Client: The target is a DUF3368 domain-containing protein from Cyanophyceae.

Target sequence: MKAISNSSILIALSRIERLELLHLRFPEGILVPQAVWREVVETGSGRPGAEEVASVSWVTVRPVGNKALVSLLRLGLDEGEAEAIALSLEEPAEAILLDEKNARRTAKRLGWEHFTFAT

Starting binder: SLEDIVLVLAKAFLLLRRQGLSEKEAKRIVDRFEKEVERNYPGESYESLKKIAKSFLKKNVPGIPPEALDFFDR

Computed backbone of the complex, before any changes:
């Protein structure tokens, strides 16, 4: 199964030359919601970490269907985090990679009792 | 586990960048931390790796504010 990630983890790992560790751990790849992809491509244009993330074949964009849930989550989380959590409730994934405590807590409260965080 | 290490490395890098270290210096410190973990702390849990990271950065980044290390708890 795939994992779902936010942008900050992907870009940070690229900048320290460790992005391939994610592919090793999740051979089926990483799913990112549209907002995360936009952050990587638009905000990071011309930055080496963002270019690598945008170029690898094992990072796939997946739009979120439940827009109402995203809007609700946006009350307490940034767009990328809100979309990543909403996507995790729509897609089978073995892990959701969130580097921020409130995002992790929110995902757990929404019924992810058994999801694997990167912990 | 590999994902625990990956997350701790990413957070350490982000913390150092927020403290104003250049990308090159932040990467150098994270590389040293990763090597120390591989040698001395194989198989540690994420919670243990956080504590090890805080101790490592406190020792190896002079002048880091102690409250900055709380970034690992966010």
């Amino acid at each position: 199964m795939k994992a779902i990630s936010n942008s900050s983890i992907l870009i940070a790992l690229s900048r320290i030359e460790r992005l391939e560790l994610l592919h090793l751990r999740f051979p089926e790849g990483i799913l990112v919601p549209q907002a995360v992809w936009r952050e990587v491509v638009e905000t990071g244009s011309g930055r080496p970490g963002a270019e690598e993330v945008a170029s690898v074949s094992w990072v796939t964009v997946r739009p979120v269907g439940n827009k109402a849930l995203v809007s609700l989550l946006r009350l307490g989380l940034d767009e990328g985090e809100a979309e990543a959590i909403a996507l995790s409730l729509e897609e089978p994934a073995e892990a959701i990679l969130l580097d921020e405590k409130n995002a992790r807590r929110t995902a757990k409260r929404l019924g992810w009792e058994h999801f694997t965080f990167a912990t | 586990s590999l994902e625990d290490i990956v997350l701790v490395l990413a957070k350490a890098f982000l913390l150092l960048r927020r403290q104003g270290l250049s990308e090159k210096e932040a990467k150098r410190i994270v590389d040293r931390f990763e090597k120390e973990v591989e040698r001395n702390y194989p198989g540690e849990s994420y919670e243990s790796l956080k504590k090890i990271a805080k101790s490592f950065l406190k020792k190896n980044v002079p002048g880091i504010p102690p409250e900055a290390l709380d970034f690992f708890d966010r």

Consultant: All structures and mutation outcomes here are inferred from computational predictions, not measured.

Client: What do the binder mutations D4K and V30A do in the first round?

Consultant: They underperform the start by a wide margin in silico, so it remains the baseline. Binder D4 has no stable contact and V30 only grazes target I16, yet the variant cannot be placed reliably. The contacts do not explain this.

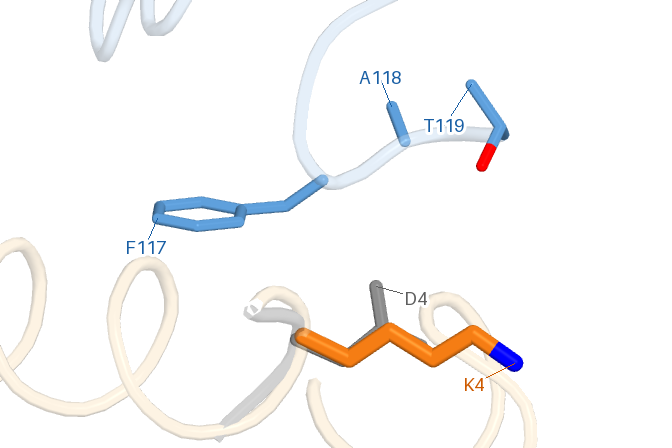
D4K near target F117, A118 and T119, with the old side chain gray, the new one orange and target residues blue. Each close-up shows one of several predicted models, with close polar atoms joined by dashes; a bond that most other predictions lack is treated as absent in the text.

Client: And L7F with E38R?

Consultant: That greatly outperforms the start in silico and becomes the baseline. On the binder's first helix, L7 touches target I9 and A118, whereas F7 reaches target R25, F26, L97 and A118. The salt bridge to target R25 passes from binder E3 to D4. Binder R38 only brushes target L21, so the larger nonpolar ring seems the likelier cause, though neither mutation is tested alone.

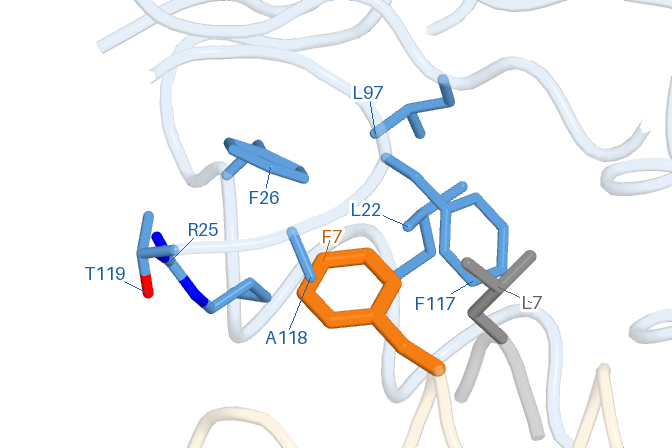
L7F among target R25, F26, L97 and A118.

Client: Keeping those, what about K27V and E34S?

Consultant: They underperform heavily in silico. On the binder's second helix, K27 and E34 form salt bridges with target E17 and R18, respectively. Neutral replacements cannot, which may be why no dependable complex emerges.

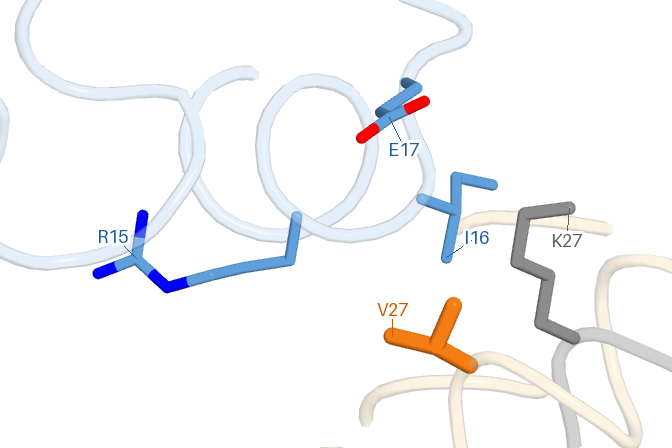
K27V beside target R15, I16 and E17.

Client: How does K27E fare with R74F?

Consultant: In silico it falls far below the baseline, with no reliable placement. Binder K27E puts an acid beside target E17, probably turning attraction into repulsion. The binder's terminal R74, whose backbone hydrogen-bonds to target R104, changes too and may contribute.

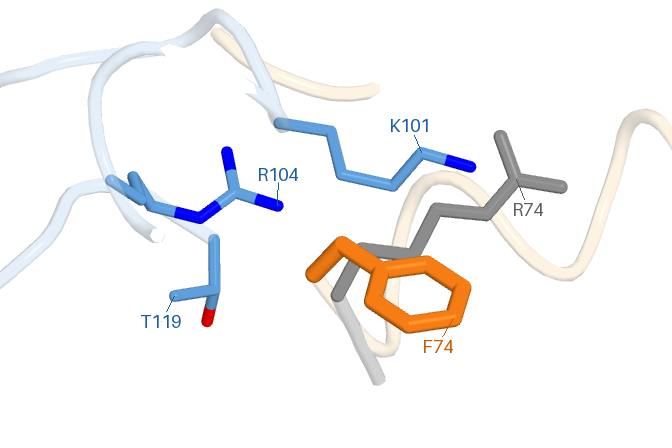
R74F near target K101 and R104.

Client: What happens with F7Y and E34D?

Consultant: The pair strongly underperforms in silico. Binder Y7 trades the phenylalanine's contacts for target F117, while D34 keeps its salt bridge to target R18 but loses the packing. The added hydroxyl may suit that largely nonpolar patch poorly.

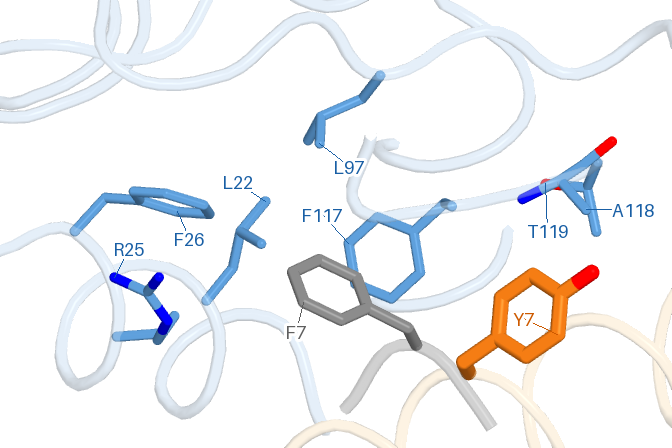
F7Y among target F26, L97 and F117.

Client: And the round with K11R and L14Q?

Consultant: It underperforms by a lot in silico. Binder R11 gains a hydrogen bond to the backbone of target D99. Binder Q14 stays against target A12 and adds bonds to target S8 and D99. However, binder D4 and F7 lose contacts with target R25, so the new polar bonds may not repay what they disturb.

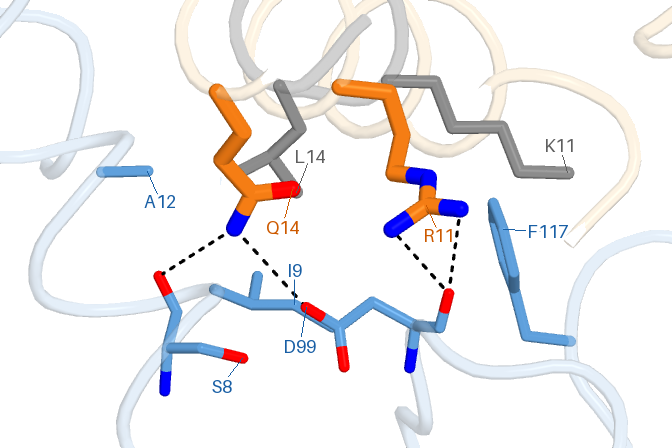
L14Q and K11R near target S8, A12 and D99.

Client: What about D4E with L14N?

Consultant: This variant greatly underperforms the baseline in silico. Binder E4 lacks the aspartate's salt bridge to target R25, and N14 only skims target A12, where leucine packs. The binder shifts, drawing its F7 off target R25 and F26. Either mutation could be responsible.

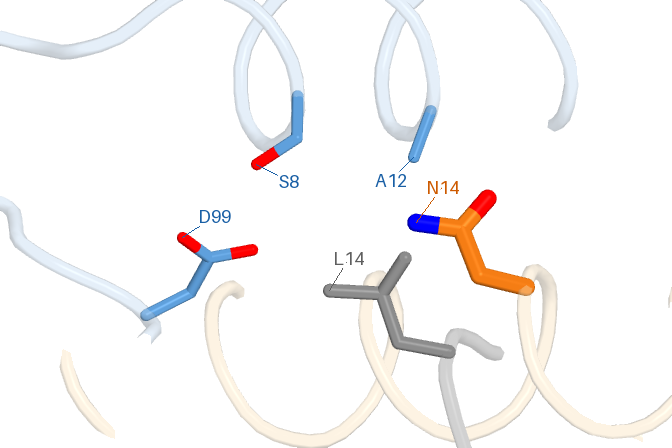
L14N beside target S8, A12 and D99.

Client: How do F7R and K11Y compare?

Consultant: They underperform in silico. Binder R7 leaves the ring's patch for target F117 and lies near target R104, where like charges probably repel. Binder Y11 gains a hydrogen bond to the backbone of target D99, but the binder moves and its A10 loses target L13.

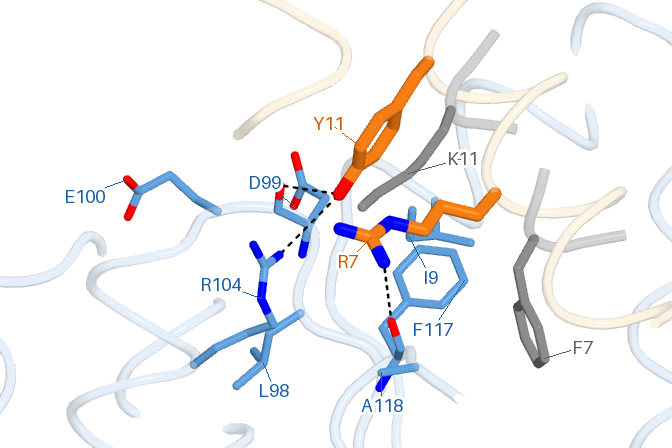
F7R and K11Y near target D99, R104 and F117.

Client: Suppose F7Y comes with E23D?

Consultant: In silico, that underperforms severely. Binder D23 retains the salt bridge to target R15 without the packing, and Y7 again settles on target F117 as the binder shifts. Both tyrosine rounds cast suspicion on the hydroxyl, although each also shortens an acidic side chain.

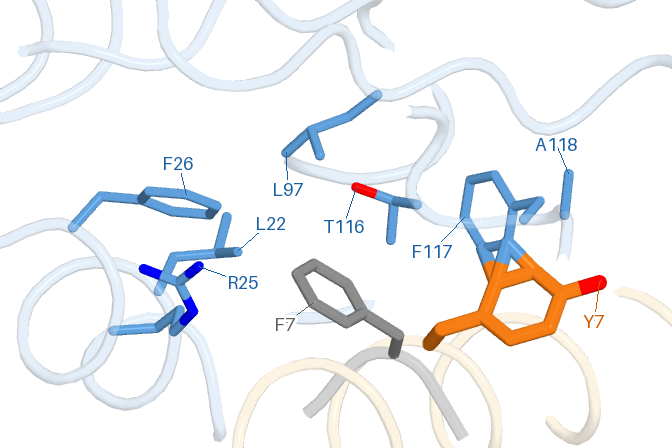
F7Y with target R25, F26, L97 and F117.

Client: What do L9R and D31Y give?

Consultant: A variant that far underperforms in silico and has no trustworthy docked position. Binder D31Y removes a salt bridge to target R18, while L9R puts a positive charge where leucine lightly touches target I16, R18 and L21. Both plausibly make the binder less welcoming to that arginine.

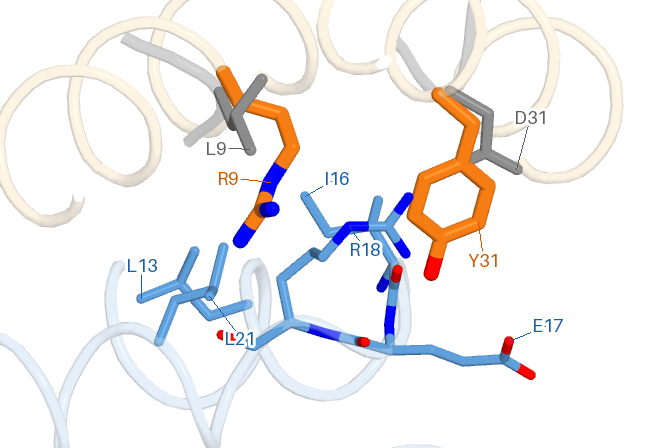
L9R and D31Y, overlaid on the baseline pose, near target I16, R18 and L21.

Client: And F13V with E23I?

Consultant: The baseline outperforms them by a wide margin in silico. Binder F13 lies across target A12, R15 and I16, and binder E23 pairs with that same R15. Valine covers less surface and isoleucine has no charge, which could explain the variant's uncertain placement.

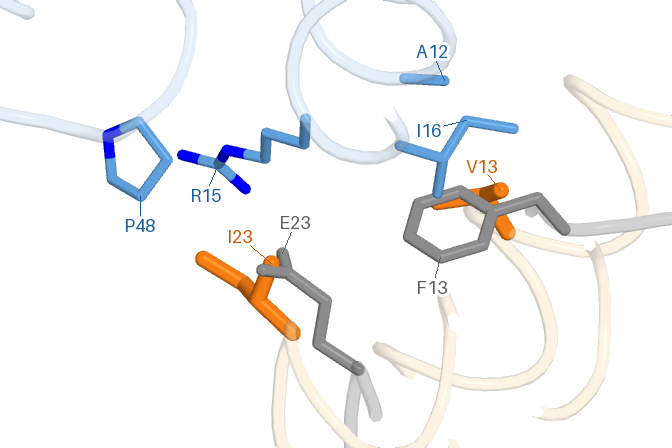
F13V and E23I beside target A12, R15 and I16.

Client: Where do V6Q and K27Y land?

Consultant: Far below the baseline in silico, without a convincing complex. Binder V6 nestles against target L13, L21, L22 and R25, a mostly greasy site that probably disfavors glutamine. Binder K27Y also gives up the salt bridge to target E17.

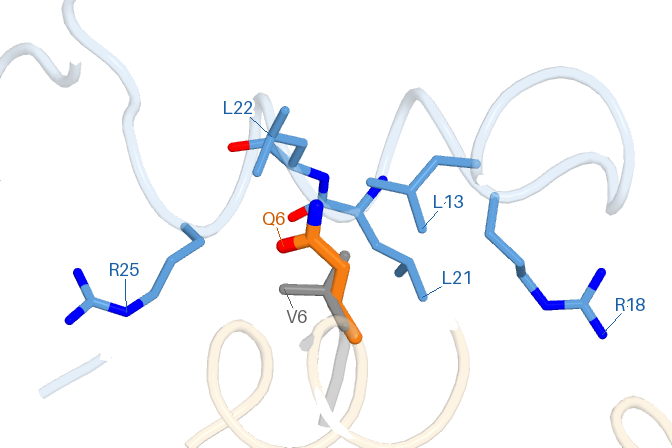
V6Q, overlaid on the baseline pose, among target L13, L21 and L22.

Client: What about V6T with R38L?

Consultant: It underperforms in silico. Binder T6 keeps target L13 and L21 but loses L22 and R25, and binder L38 makes no lasting contact. The binder shifts, and its F7 loses target R25 and F26. Threonine is about the size of valine, so polarity may be the difficulty.

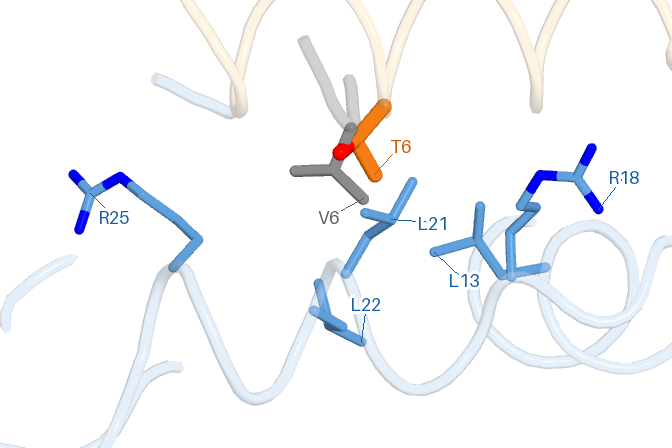
V6T among target L13, L21, L22 and R25.

Client: How does the round with V6P and F71R go?

Consultant: It outperforms the baseline in silico, and both mutations carry forward. Binder P6 keeps only target L13 and L21 of the valine's partners, while binder F7 gains target I9 and binder E3 meets target R25. On the binder's fourth helix, R71 loses the phenylalanine's faint touch on target D99. Proline is compact, nonpolar and sometimes tolerated early in a helix, so it may adjust the fit, but its effect cannot be separated from that of F71R.

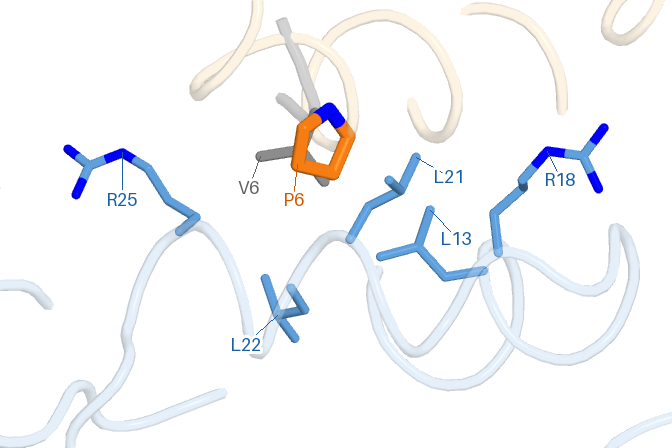
V6P among target L13, L21, L22 and R25.

Client: From there, what do A10W and L14H do?

Consultant: They underperform the new baseline in silico. Binder A10 touches just target L13, whereas W10 also reaches target A12, D99, F117 and T119. Binder H14 moves from target A12 to T119, and binder F13 loses target A12 and R15. The bulky tryptophan may crowd out its neighbors.

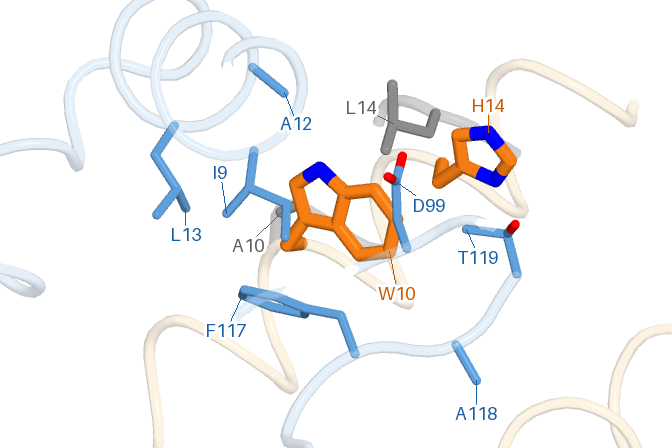
A10W and L14H near target A12, L13 and T119.

Client: And L9V with E23A?

Consultant: That pair underperforms sharply in silico, leaving the binder's position unresolved. Binder L9 only brushes target I16, R18 and L21, so losing the salt bridge from binder E23 to target R15 seems the likelier cause. Valine could also weaken the helix.

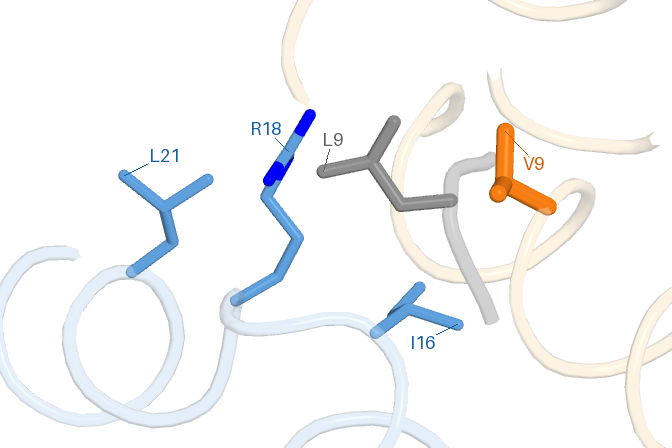
L9V beside target I16, R18 and L21.

Client: How about A10L and E34H?

Consultant: In silico, they underperform. Binder L10 adds target I9, A12 and T119, but binder P6 loses target L13 and binder F7 loses target I9 and R25, again suggesting crowding. Binder H34 also exchanges the salt bridge to target R18 for a hydrogen bond.

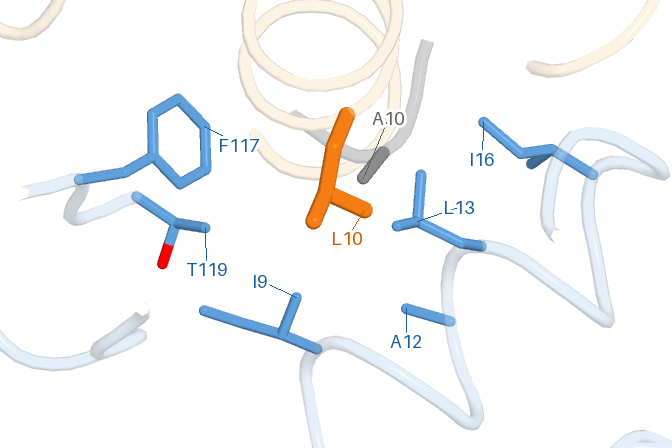
A10L among target I9, A12, L13 and T119.

Client: What comes of F7K with L14K?

Consultant: It greatly underperforms in silico, with no credible arrangement on the target. Binder F7 rests on a patch including target I9, F26 and L97, and binder L14 on target A12. Burying charges at these nonpolar sites is probably costly.

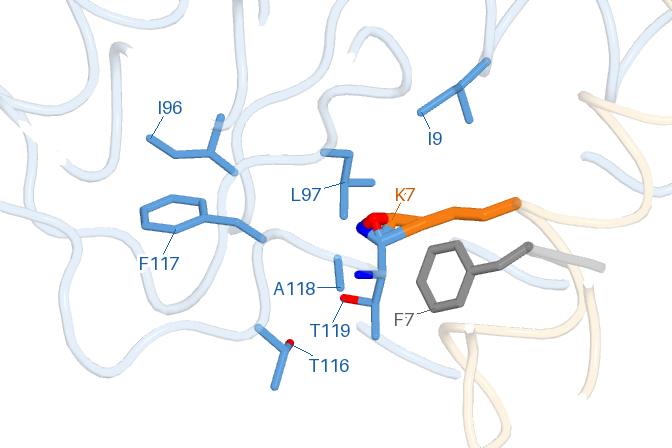
F7K near target I9, L97 and F117.

Client: And P6Q with E34K?

Consultant: The baseline far outperforms this variant in silico. Binder Q6 brings a polar amide to the site on target L13 and L21, and K34 reverses the charge facing target R18. Either could explain why the binder has no reliable placement.

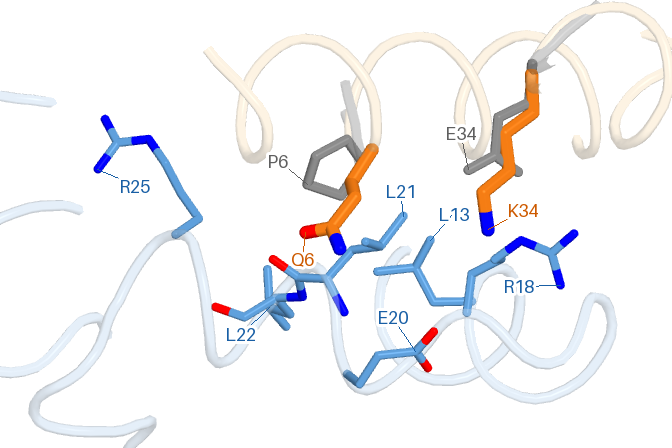
P6Q and E34K, overlaid on the baseline pose, near target L13, R18 and L21.

Client: Which design ranks best overall?

Consultant: The one carrying V6P, L7F, E38R and F71R. It far outperforms the start in silico, and its interface is predicted with confidence.

Final binder: SLEDIPFVLAKAFLLLRRQGLSEKEAKRIVDRFEKEVRRNYPGESYESLKKIAKSFLKKNVPGIPPEALDRFDR

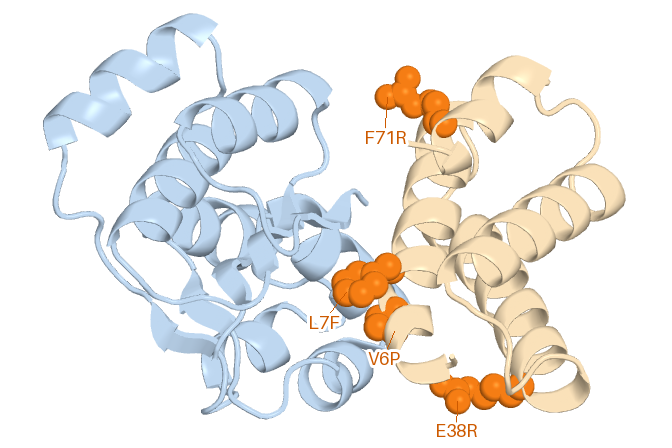
The final complex, with the target pale blue, the binder pale orange and side chains that differ from the start as orange spheres.

Client: So what does this target want from a binder?

Consultant: Since the mutations come in pairs, preferences at single positions are inferences. On the binder's first helix, the predictions favor a nonpolar face. Phenylalanine at 7 covers target I9, R25, F26, L97 and F117. Compact residues at binder 6 and 10, here proline and alanine, fit against target L13, while binder F13 and L14 cover the area around target A12.

They also favor complementary charges: acids at binder 4 for target R25, at 23 for target R15, and at 31 and 34 for target R18, plus lysine at 27 for target E17.

They disfavor polar or charged side chains at binder 6, 7 and 14, bulk at 10, a smaller residue at 13, and removing or reversing the second helix's paired charges. Extra contacts are not predicted to help binding when they displace this core.